# Designing a nanobody against an ATP synthase delta/epsilon subunit domain

A glutamate, the only acidic residue of the site, sits on a strand among several valines. The site belongs to our target, a Bacteroidota protein containing the N-terminal domain of the ATP synthase F1 delta/epsilon subunit. The binder is a 124-residue nanobody, and both chains are numbered sequentially. All structures and shifts in binding described here are computed, and none has been checked by measurement.

Target: MTVEIVTPEATLLSGEASQVLVPGSKSPFAMRENHQAIVSSLTPGVVKITRPNGEEVRVRISGNSVVEQHANRVVIVAQEAEMAE

Starting binder: QVQLQESGGGLVQTGGSLRLSCKASGRTSDILLMAWSRQAPGKQREFVASILFLGSRTYYSGSVKGRFTVSRDNAKETVYLQMNDLKPEDSAVYYCAAGLKGRIIPLGGDYDYWGRGTQVTVSS

In silico complex, binder last:
């Protein structure tokens, strides 16, 4: 599965992922391979990306944000995004 | 409390083109995406295309990709479906739909609001 986090200015992150956890509007939810194709708005918070090797990457998003999962691709469009600890 | 009005349907020959329009009114600020679906007689309704209001990302079913283009006029709160190289199997009632912020929306699933539909008929 691939993940991409984009802002109006640039692509912040692109790469392989085994899981992507996002701050959904009602509750956090996770996306993995063969997940149903979906679109959802996101609240400000932390996106957690688990790489295939088990490493975790965290990205803080804010402003109007949305996630799409389709065809084993996860794309997060955020107005603001930065790498987080 | 969103109303959707489709227009632009009609009769066209194979290989021809049509442009459908869907005007949204009411509380449109809550819209996350708008979508087109279609239903032929005796068949289940199927997803055609959608456009996301943030970043203007578009999605297409495999059966229409490369022939149909969905677009949005931000100033008019209107979404279009440009349909080129039409085939008899494209004949259906075309529905506009809107999905609101605040929920997970399955592509090709239930949306929050639906229009009444517009008939497209492609003759051989």
């Amino acid at each position: 599965m691939t993940v991409e986090i984009v802002t109006p200015e640039a692509t912040l992150l692109s790469g392989e992922a085994s899981q992507v956890l996002v701050p959904g509007s009602k509750s956090p939810f996770a996306m993995r391979e063969n997940h149903q194709a979906i679109v959802s708005s996101l609240t400000p918070g932390v996106v957690k990306i688990t790489r295939p090797n088990g490493e975790e990457v965290r990205v803080r998003i804010s402003g109007n944000s949305v996630v799409e999962q389709h065809a084993n691709r996860v794309v997060i469009v955020a107005q603001e995004a930065e790498m987080a600890e | 409390q969103v109303q959707l009005q489709e227009s632009g349907g009609g009769l066209v020959q194979t290989g021809g083109s049509l442009r459908l329009s869907c005007k949204a009114s009411g509380r449109t600020s809550d819209i996350l995406l708008m979508a087109w679906s279609r239903q032929a007689p005796g068949k289940q309704r199927e997803f055609v295309a959608s456009i996301l209001f943030l970043g203007s990302r578009t999605y297409y079913s495999g059966s229409v990709k490369g022939r149909f283009t969905v677009s949005r006029d931000n100033a008019k709160e209107t979404v279009y479906l440009q349909m080129n190289d039409l085939k008899p199997e494209d004949s259906a009632v075309y529905y506009c739909a809107a999905g609101l912020k605040g929920r997970i929306i399955p592509l090709g699933g239930d949306y929050d609001y639906w229009g009444r539909g517009t008939q497209v008929t492609v003759s051989s």

The binder meets the target through its three variable loops, CDR1, CDR2 and CDR3. Each design alters the best design so far, and its changes are kept only if predicted binding improves.

## Design 1: Leu54Ala and Arg57Lys

Problem. Do Leu54Ala and Arg57Lys, both in CDR2, reduce the binder's predicted hold on the target?

Solution. Yes, the predicted hold is reduced. Leu54 originally packs against target Asn64, Ser65, Val66 and Val77, while Arg57 touches target Val75 and forms a salt bridge with the glutamate, Glu68. The variant cannot be placed reliably, and the effects of its changes cannot be separated.

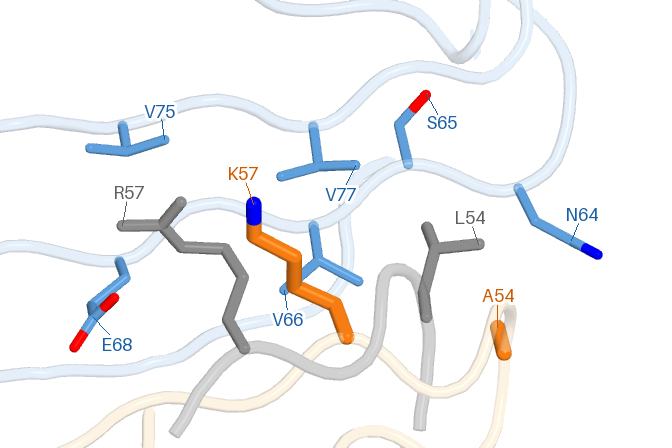
Leu54Ala and Arg57Lys near target Val66, Glu68 and Val75, with old side chains gray, new ones orange and target residues blue. In every panel, a dashed line is a polar contact in that particular model; the text follows the consensus of the predictions, so the two can differ.

## Design 2: Leu54His and Leu107Val

Problem. With Leu54His in CDR2 and Leu107Val in CDR3, is this a worse binder than the best design so far?

Solution. Yes, it is predicted to bind worse. Leu107 lies against target Ala37 and Val39 and makes a backbone hydrogen bond with Ala37. Valine shortens that reach, while histidine puts a polar ring at 54. With no dependable model of the complex, either could be responsible.

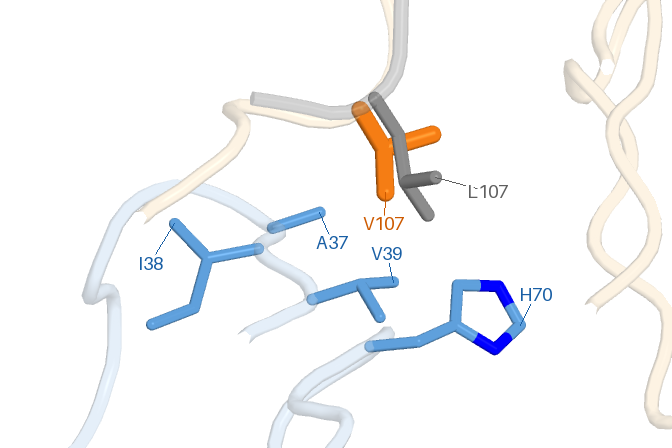
Leu107Val beside target Ala37, Ile38 and Val39.

## Design 3: Ile105Tyr and Pro106Glu

Problem. Is complex formation favored or disfavored by Ile105Tyr and Pro106Glu in CDR3?

Solution. Disfavored, by prediction. Ile105 pairs its backbone with target Val39, and Pro106 rests on target Gln36. Added bulk or charge might disturb this pairing, but the variant's position is too uncertain to tell.

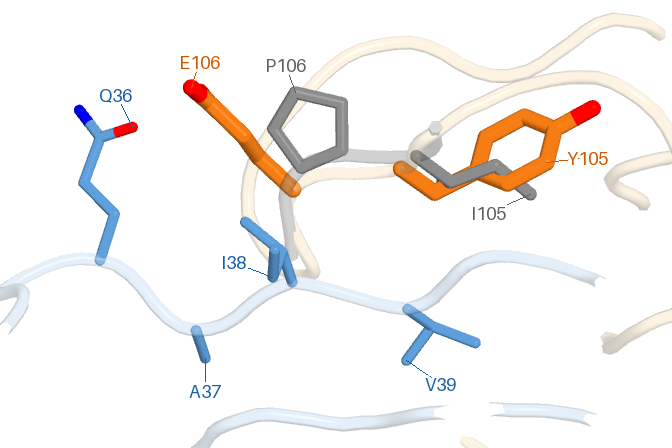
Ile105Tyr and Pro106Glu along target Gln36 to Val39.

## Design 4: Met34Val

Problem. Does Met34Val in CDR1 loosen the predicted hold?

Solution. Yes, the modelled hold loosens. Met34 has no steady contact with the target, and the variant gives no trustworthy arrangement, so contacts do not explain this. Methionine may support the loop from within.

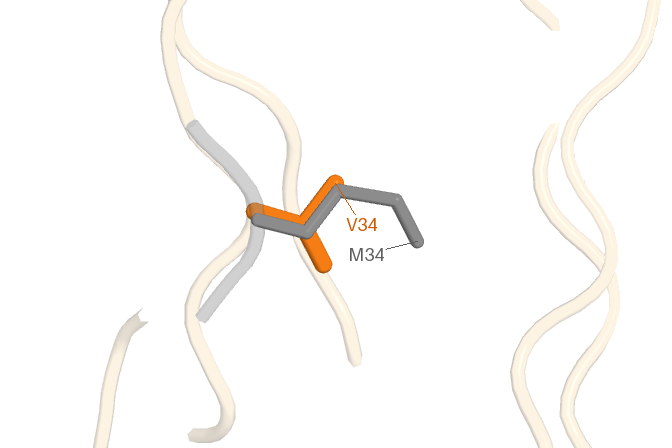
Met34Val, with no target residue close enough to be drawn.

## Design 5: Pro106Tyr

Problem. Is the binder worse after Pro106Tyr in CDR3?

Solution. No, it is predicted to bind better. Proline touches only target Gln36, whereas tyrosine also reaches target Ile38, plausibly covering more nonpolar surface with its ring. In CDR2, Arg57 gains packing on target Glu68 and Tyr59 on target His70. This becomes the best design so far.

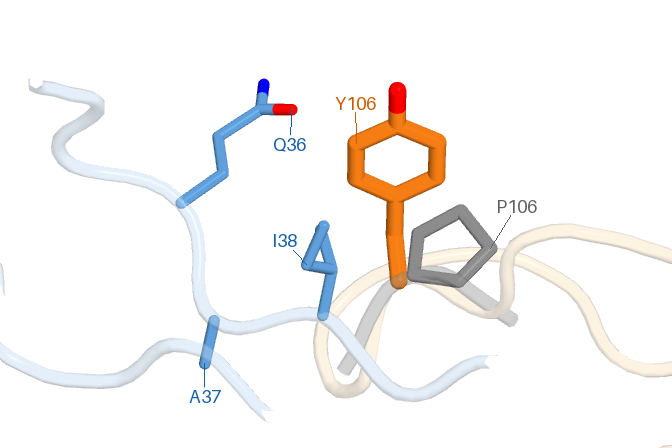
Pro106Tyr beside target Gln36, Ala37 and Ile38.

## Design 6: Tyr59Arg and Gly102Leu

Problem. Do Tyr59Arg in CDR2 and Gly102Leu in CDR3 favor or disfavor the complex?

Solution. They strongly disfavor it in the prediction. Before the changes, Tyr59 leans on target His70 and the Gly102 backbone hydrogen-bonds to target Ser41. Arginine adds charge, and leucine restricts the backbone shapes that glycine allows. No convincing complex emerges to show which matters.

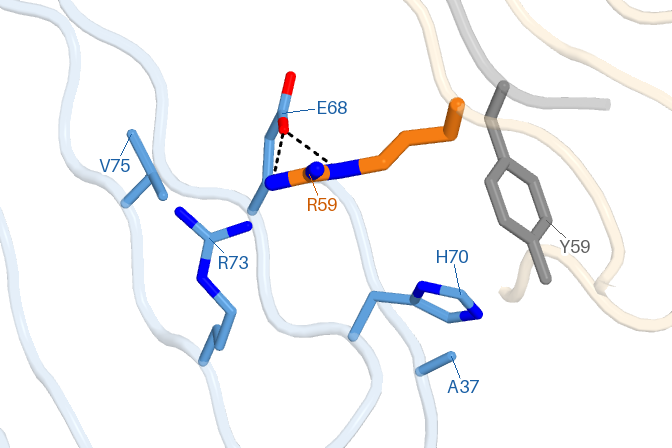
Tyr59Arg near target Glu68, His70 and Arg73.

## Design 7: Leu52Tyr

Problem. Does Leu52Tyr in CDR2 weaken the binder's hold?

Solution. Yes, the computed hold is far weaker. Leu52 nestles against target Val39 and Val66, a natural setting for an aliphatic side chain. The variant finds no reliable fit, perhaps because tyrosine's ring and hydroxyl are too large for the space.

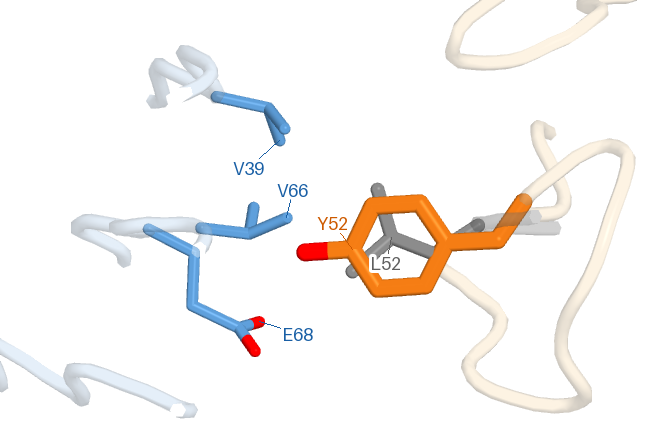
Leu52Tyr near target Val39, Val66 and Glu68.

## Design 8: Arg57Thr and Arg103Leu

Problem. Do Arg57Thr in CDR2 and Arg103Leu in CDR3 make a worse binder?

Solution. Yes, predicted binding is much worse. Threonine cannot reproduce the salt bridge from Arg57 to target Glu68, while Arg103 only grazes target Val39 and Ser40. That makes position 57 the likelier suspect, but the changes come together and the new contacts are unresolved.

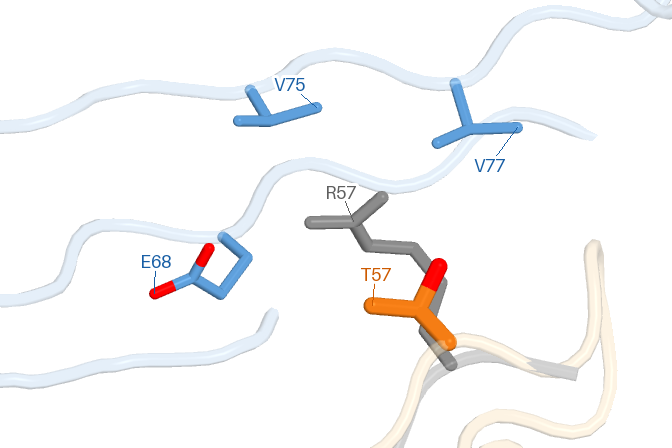
Arg57Thr near target Glu68, Val75 and Val77.

## Design 9: Arg57Lys

Problem. Is complex formation favored or disfavored by Arg57Lys alone in CDR2?

Solution. Disfavored in the model. Lysine keeps the salt bridge and packing with target Glu68 but loses target Val75. Binder Leu52 leaves target Val39, and binder Tyr59 shifts from target His70 to Val39. Charge alone seems insufficient: arginine's longer reach and flat guanidinium group probably matter too.

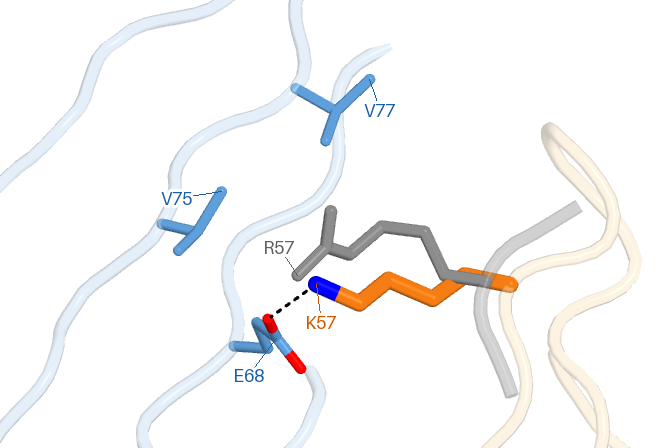
Arg57Lys near target Glu68, Val75 and Val77.

## Design 10: Tyr106His

Problem. Does Tyr106His in CDR3 reduce the hold on the target?

Solution. No, the predicted hold is about the same. Histidine gives up target Gln36 but stays on target Ile38, suggesting that a ring against Ile38 is the useful feature. Without a gain, Tyr106 stays.

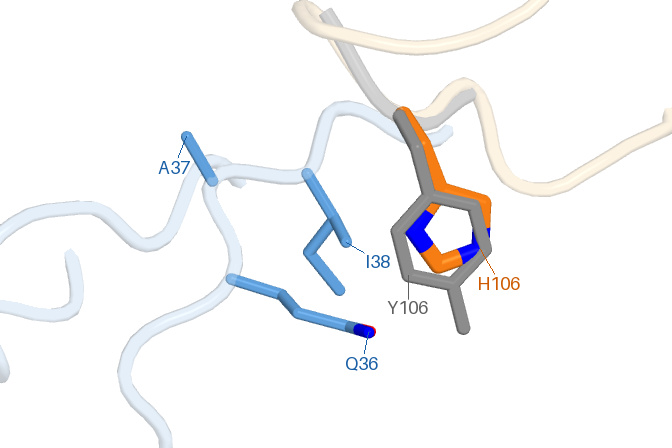
Tyr106His beside target Gln36, Ala37 and Ile38.

## Design 11: Leu54Asn and Ser56Asp

Problem. After Leu54Asn and Ser56Asp in CDR2, is this a worse binder than the best design so far?

Solution. No, it is expected to bind better. Leu54 packs on target Asn64, Ser65 and Val66, yet Asn54 has no steady partner, and neither residue at 56 has one. Elsewhere, binder Arg103 gains a backbone hydrogen bond to target Ser40, and Leu52 loses target Val39. These contacts do not clearly explain the gain. Asparagine and aspartate often suit turns, so loop shape may contribute. Both changes are carried forward.

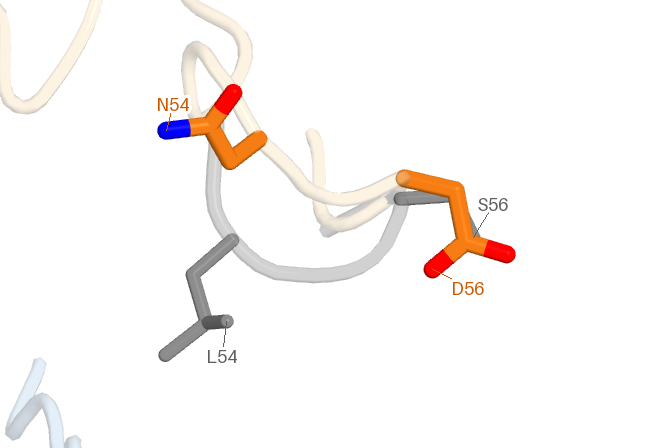
Leu54Asn and Ser56Asp, with the old binder laid onto the new pose and no target residue close enough to be drawn.

## Design 12: Arg57Tyr

Problem. Does Arg57Tyr in CDR2 favor or disfavor complex formation?

Solution. It is predicted to disfavor it heavily. Arg57 packs on target Glu68 and pairs with its charge. Tyrosine offers a flat surface but no positive charge, and the loss of the salt bridge may be why the variant cannot be positioned with confidence.

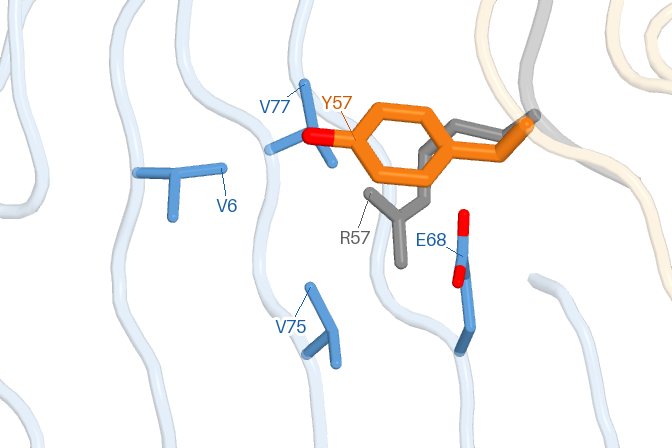
Arg57Tyr near target Glu68, Val75 and Val77.

## Design 13: Leu33Glu and Tyr59Arg

Problem. Do Leu33Glu in CDR1 and Tyr59Arg in CDR2 weaken the hold?

Solution. Yes, the predicted hold falls sharply. Leu33 covers target Val39 and Tyr59 touches target His70. Both become charged, which could be costly if they are shielded from water. The resulting complex is uncertain, and Arg59 again has a companion change, so neither can be singled out.

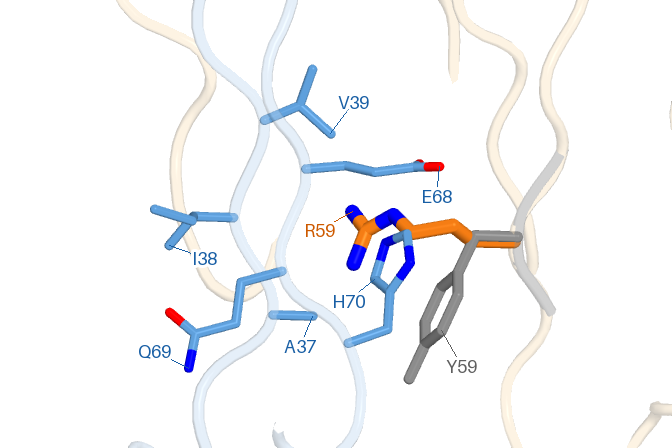
Tyr59Arg near target Val39, Glu68 and His70, with the variant laid onto the earlier design's pose.

## Design 14: Ile105Val

Problem. Is the binder worse after Ile105Val in CDR3?

Solution. Yes, its computed binding is worse. The backbone hydrogen bond with target Val39 survives, but binder Leu32 in CDR1 loses contact with target Ser41. Isoleucine's extra carbon may help hold the loops in place, though that link is only an inference.

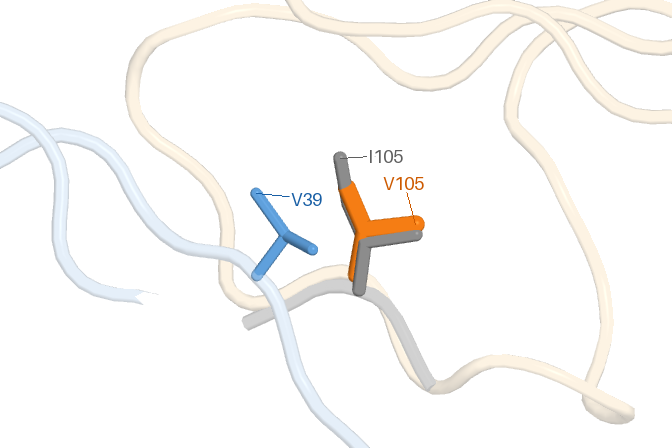
Ile105Val beside target Val39.

## Design 15: Ile104Pro

Problem. Is the complex favored or disfavored by Ile104Pro in CDR3?

Solution. Strongly disfavored, the prediction says. Proline keeps isoleucine's partners, target Phe29 and Ile38, and adds target Ser40. Binder Leu52 and Asn54 also gain contact with target Val39 and Val66, respectively. However, Arg103 loses its backbone hydrogen bond to target Ser40. Proline may distort the backbone where it pairs with the target strand, and touching more residues need not mean fitting better.

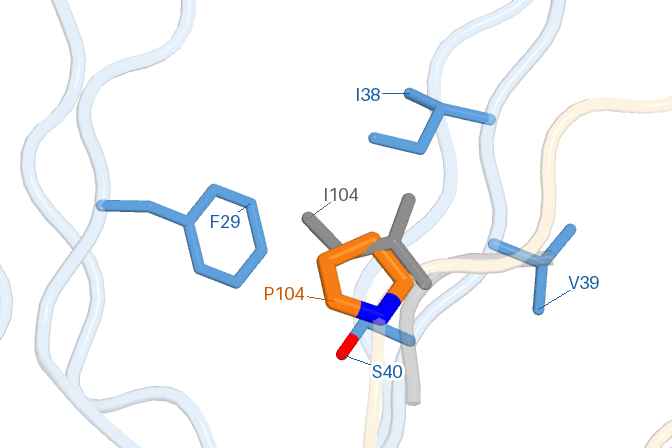
Ile104Pro near target Phe29, Ile38 and Ser40.

## Design 16: Arg57Lys

Problem. Now that CDR2 carries Asn54 and Asp56, does Arg57Lys reduce the hold?

Solution. Yes, the modelled hold is greatly reduced. Arginine packs against target Glu68 and forms its salt bridge, whereas the lysine version has no credible placement this time. The same substitution costs more in this altered loop, again suggesting that arginine's shape matters alongside its charge.

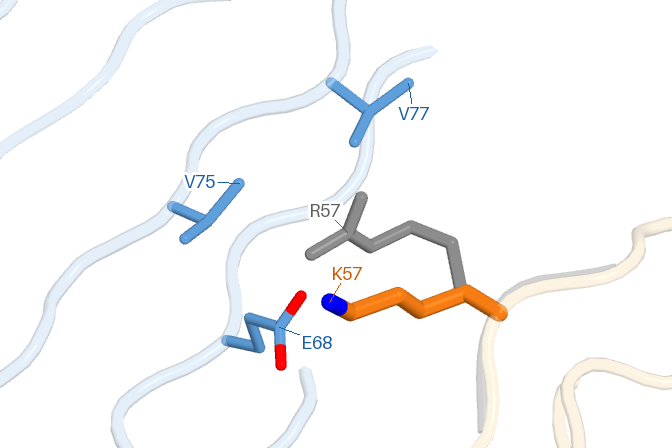
Arg57Lys beside target Glu68, Val75 and Val77.

## Design 17: Tyr59Ile

Problem. Does Tyr59Ile in CDR2 give a worse binder than the best design so far?

Solution. No, it is predicted to bind far better. Tyrosine packs only on target His70, while isoleucine packs on both Glu68 and His70. Binder Leu52 gains target Val66 and Leu107 gains target Ile38, although the Arg103 hydrogen bond to target Ser40 disappears. A compact nonpolar side chain may let the surfaces settle closer together. This becomes the best design so far.

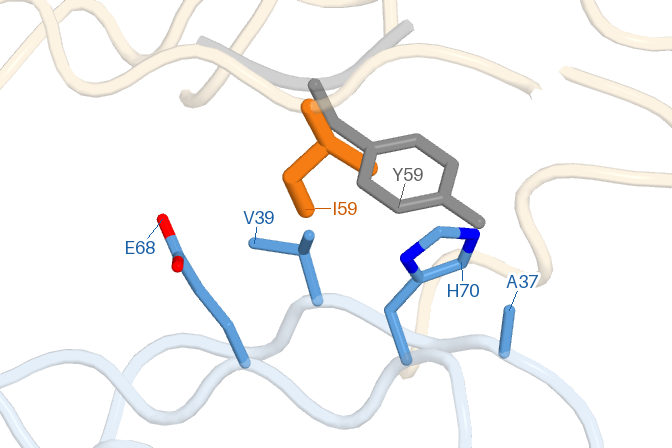
Tyr59Ile near target Val39, Glu68 and His70.

## Design 18: Ile59Thr

Problem. Does Ile59Thr in CDR2 favor or disfavor complex formation?

Solution. It strongly disfavors the predicted complex. Threonine still touches target Glu68 and His70 and even hydrogen-bonds to Glu68. Binder Leu32 and Asn54 gain target Val66, and Leu52 gains target Val39. But Arg57 stops packing on Glu68, and Leu107 leaves target Ile38. The hydroxyl apparently cannot make up for isoleucine's nonpolar bulk, so Ile59 stays.

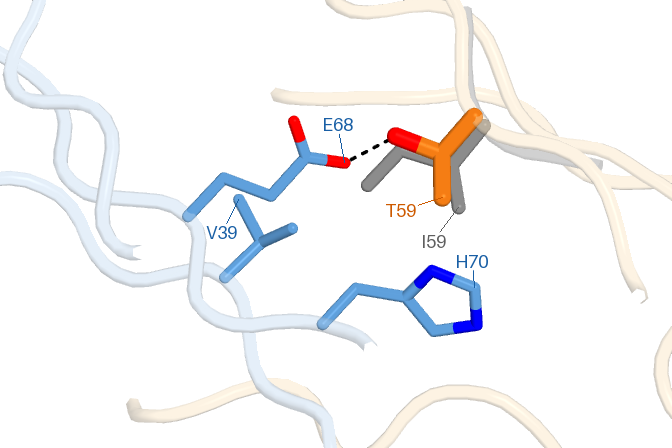
Ile59Thr near target Val39, Glu68 and His70.

## The best design overall

Design 17 is the best, carrying Leu54Asn, Ser56Asp, Tyr59Ile and Pro106Tyr. It is predicted to bind far better than the starting nanobody, and its interface is modelled with confidence.

Final binder: QVQLQESGGGLVQTGGSLRLSCKASGRTSDILLMAWSRQAPGKQREFVASILFNGDRTIYSGSVKGRFTVSRDNAKETVYLQMNDLKPEDSAVYYCAAGLKGRIIYLGGDYDYWGRGTQVTVSS

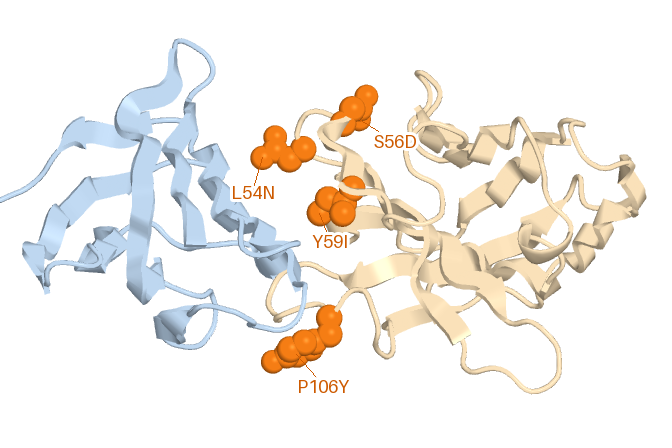
The whole final complex, with the target pale blue, the binder pale orange and side chains that differ from the start as orange spheres.

## What this target wants

The predictions favor a CDR3 that runs along the target strand, with backbone hydrogen bonds from binder Gly102, Ile105 and Leu107 to target Ser41, Val39 and Ala37. They prefer isoleucine at 104, against target Phe29 and Ile38, and at 105. At 106 they favor a ring that reaches Ile38, either tyrosine or histidine.

Around target Val39 and Val66, the best model uses binder leucines at 32, 33, 52 and 107. At target Glu68, the predictions favor arginine at 57 for the salt bridge and isoleucine at 59 for packing that extends to His70. Asn54 and Asp56 are favored as a pair, without steady target contacts.

The predictions argue against lysine or tyrosine at 57, tyrosine at 52, threonine at 59, proline at 104, and valine at 34 or 105. Charged residues at 33, 59 and 106 fare poorly too, but appear only alongside other changes, so that warning is less certain.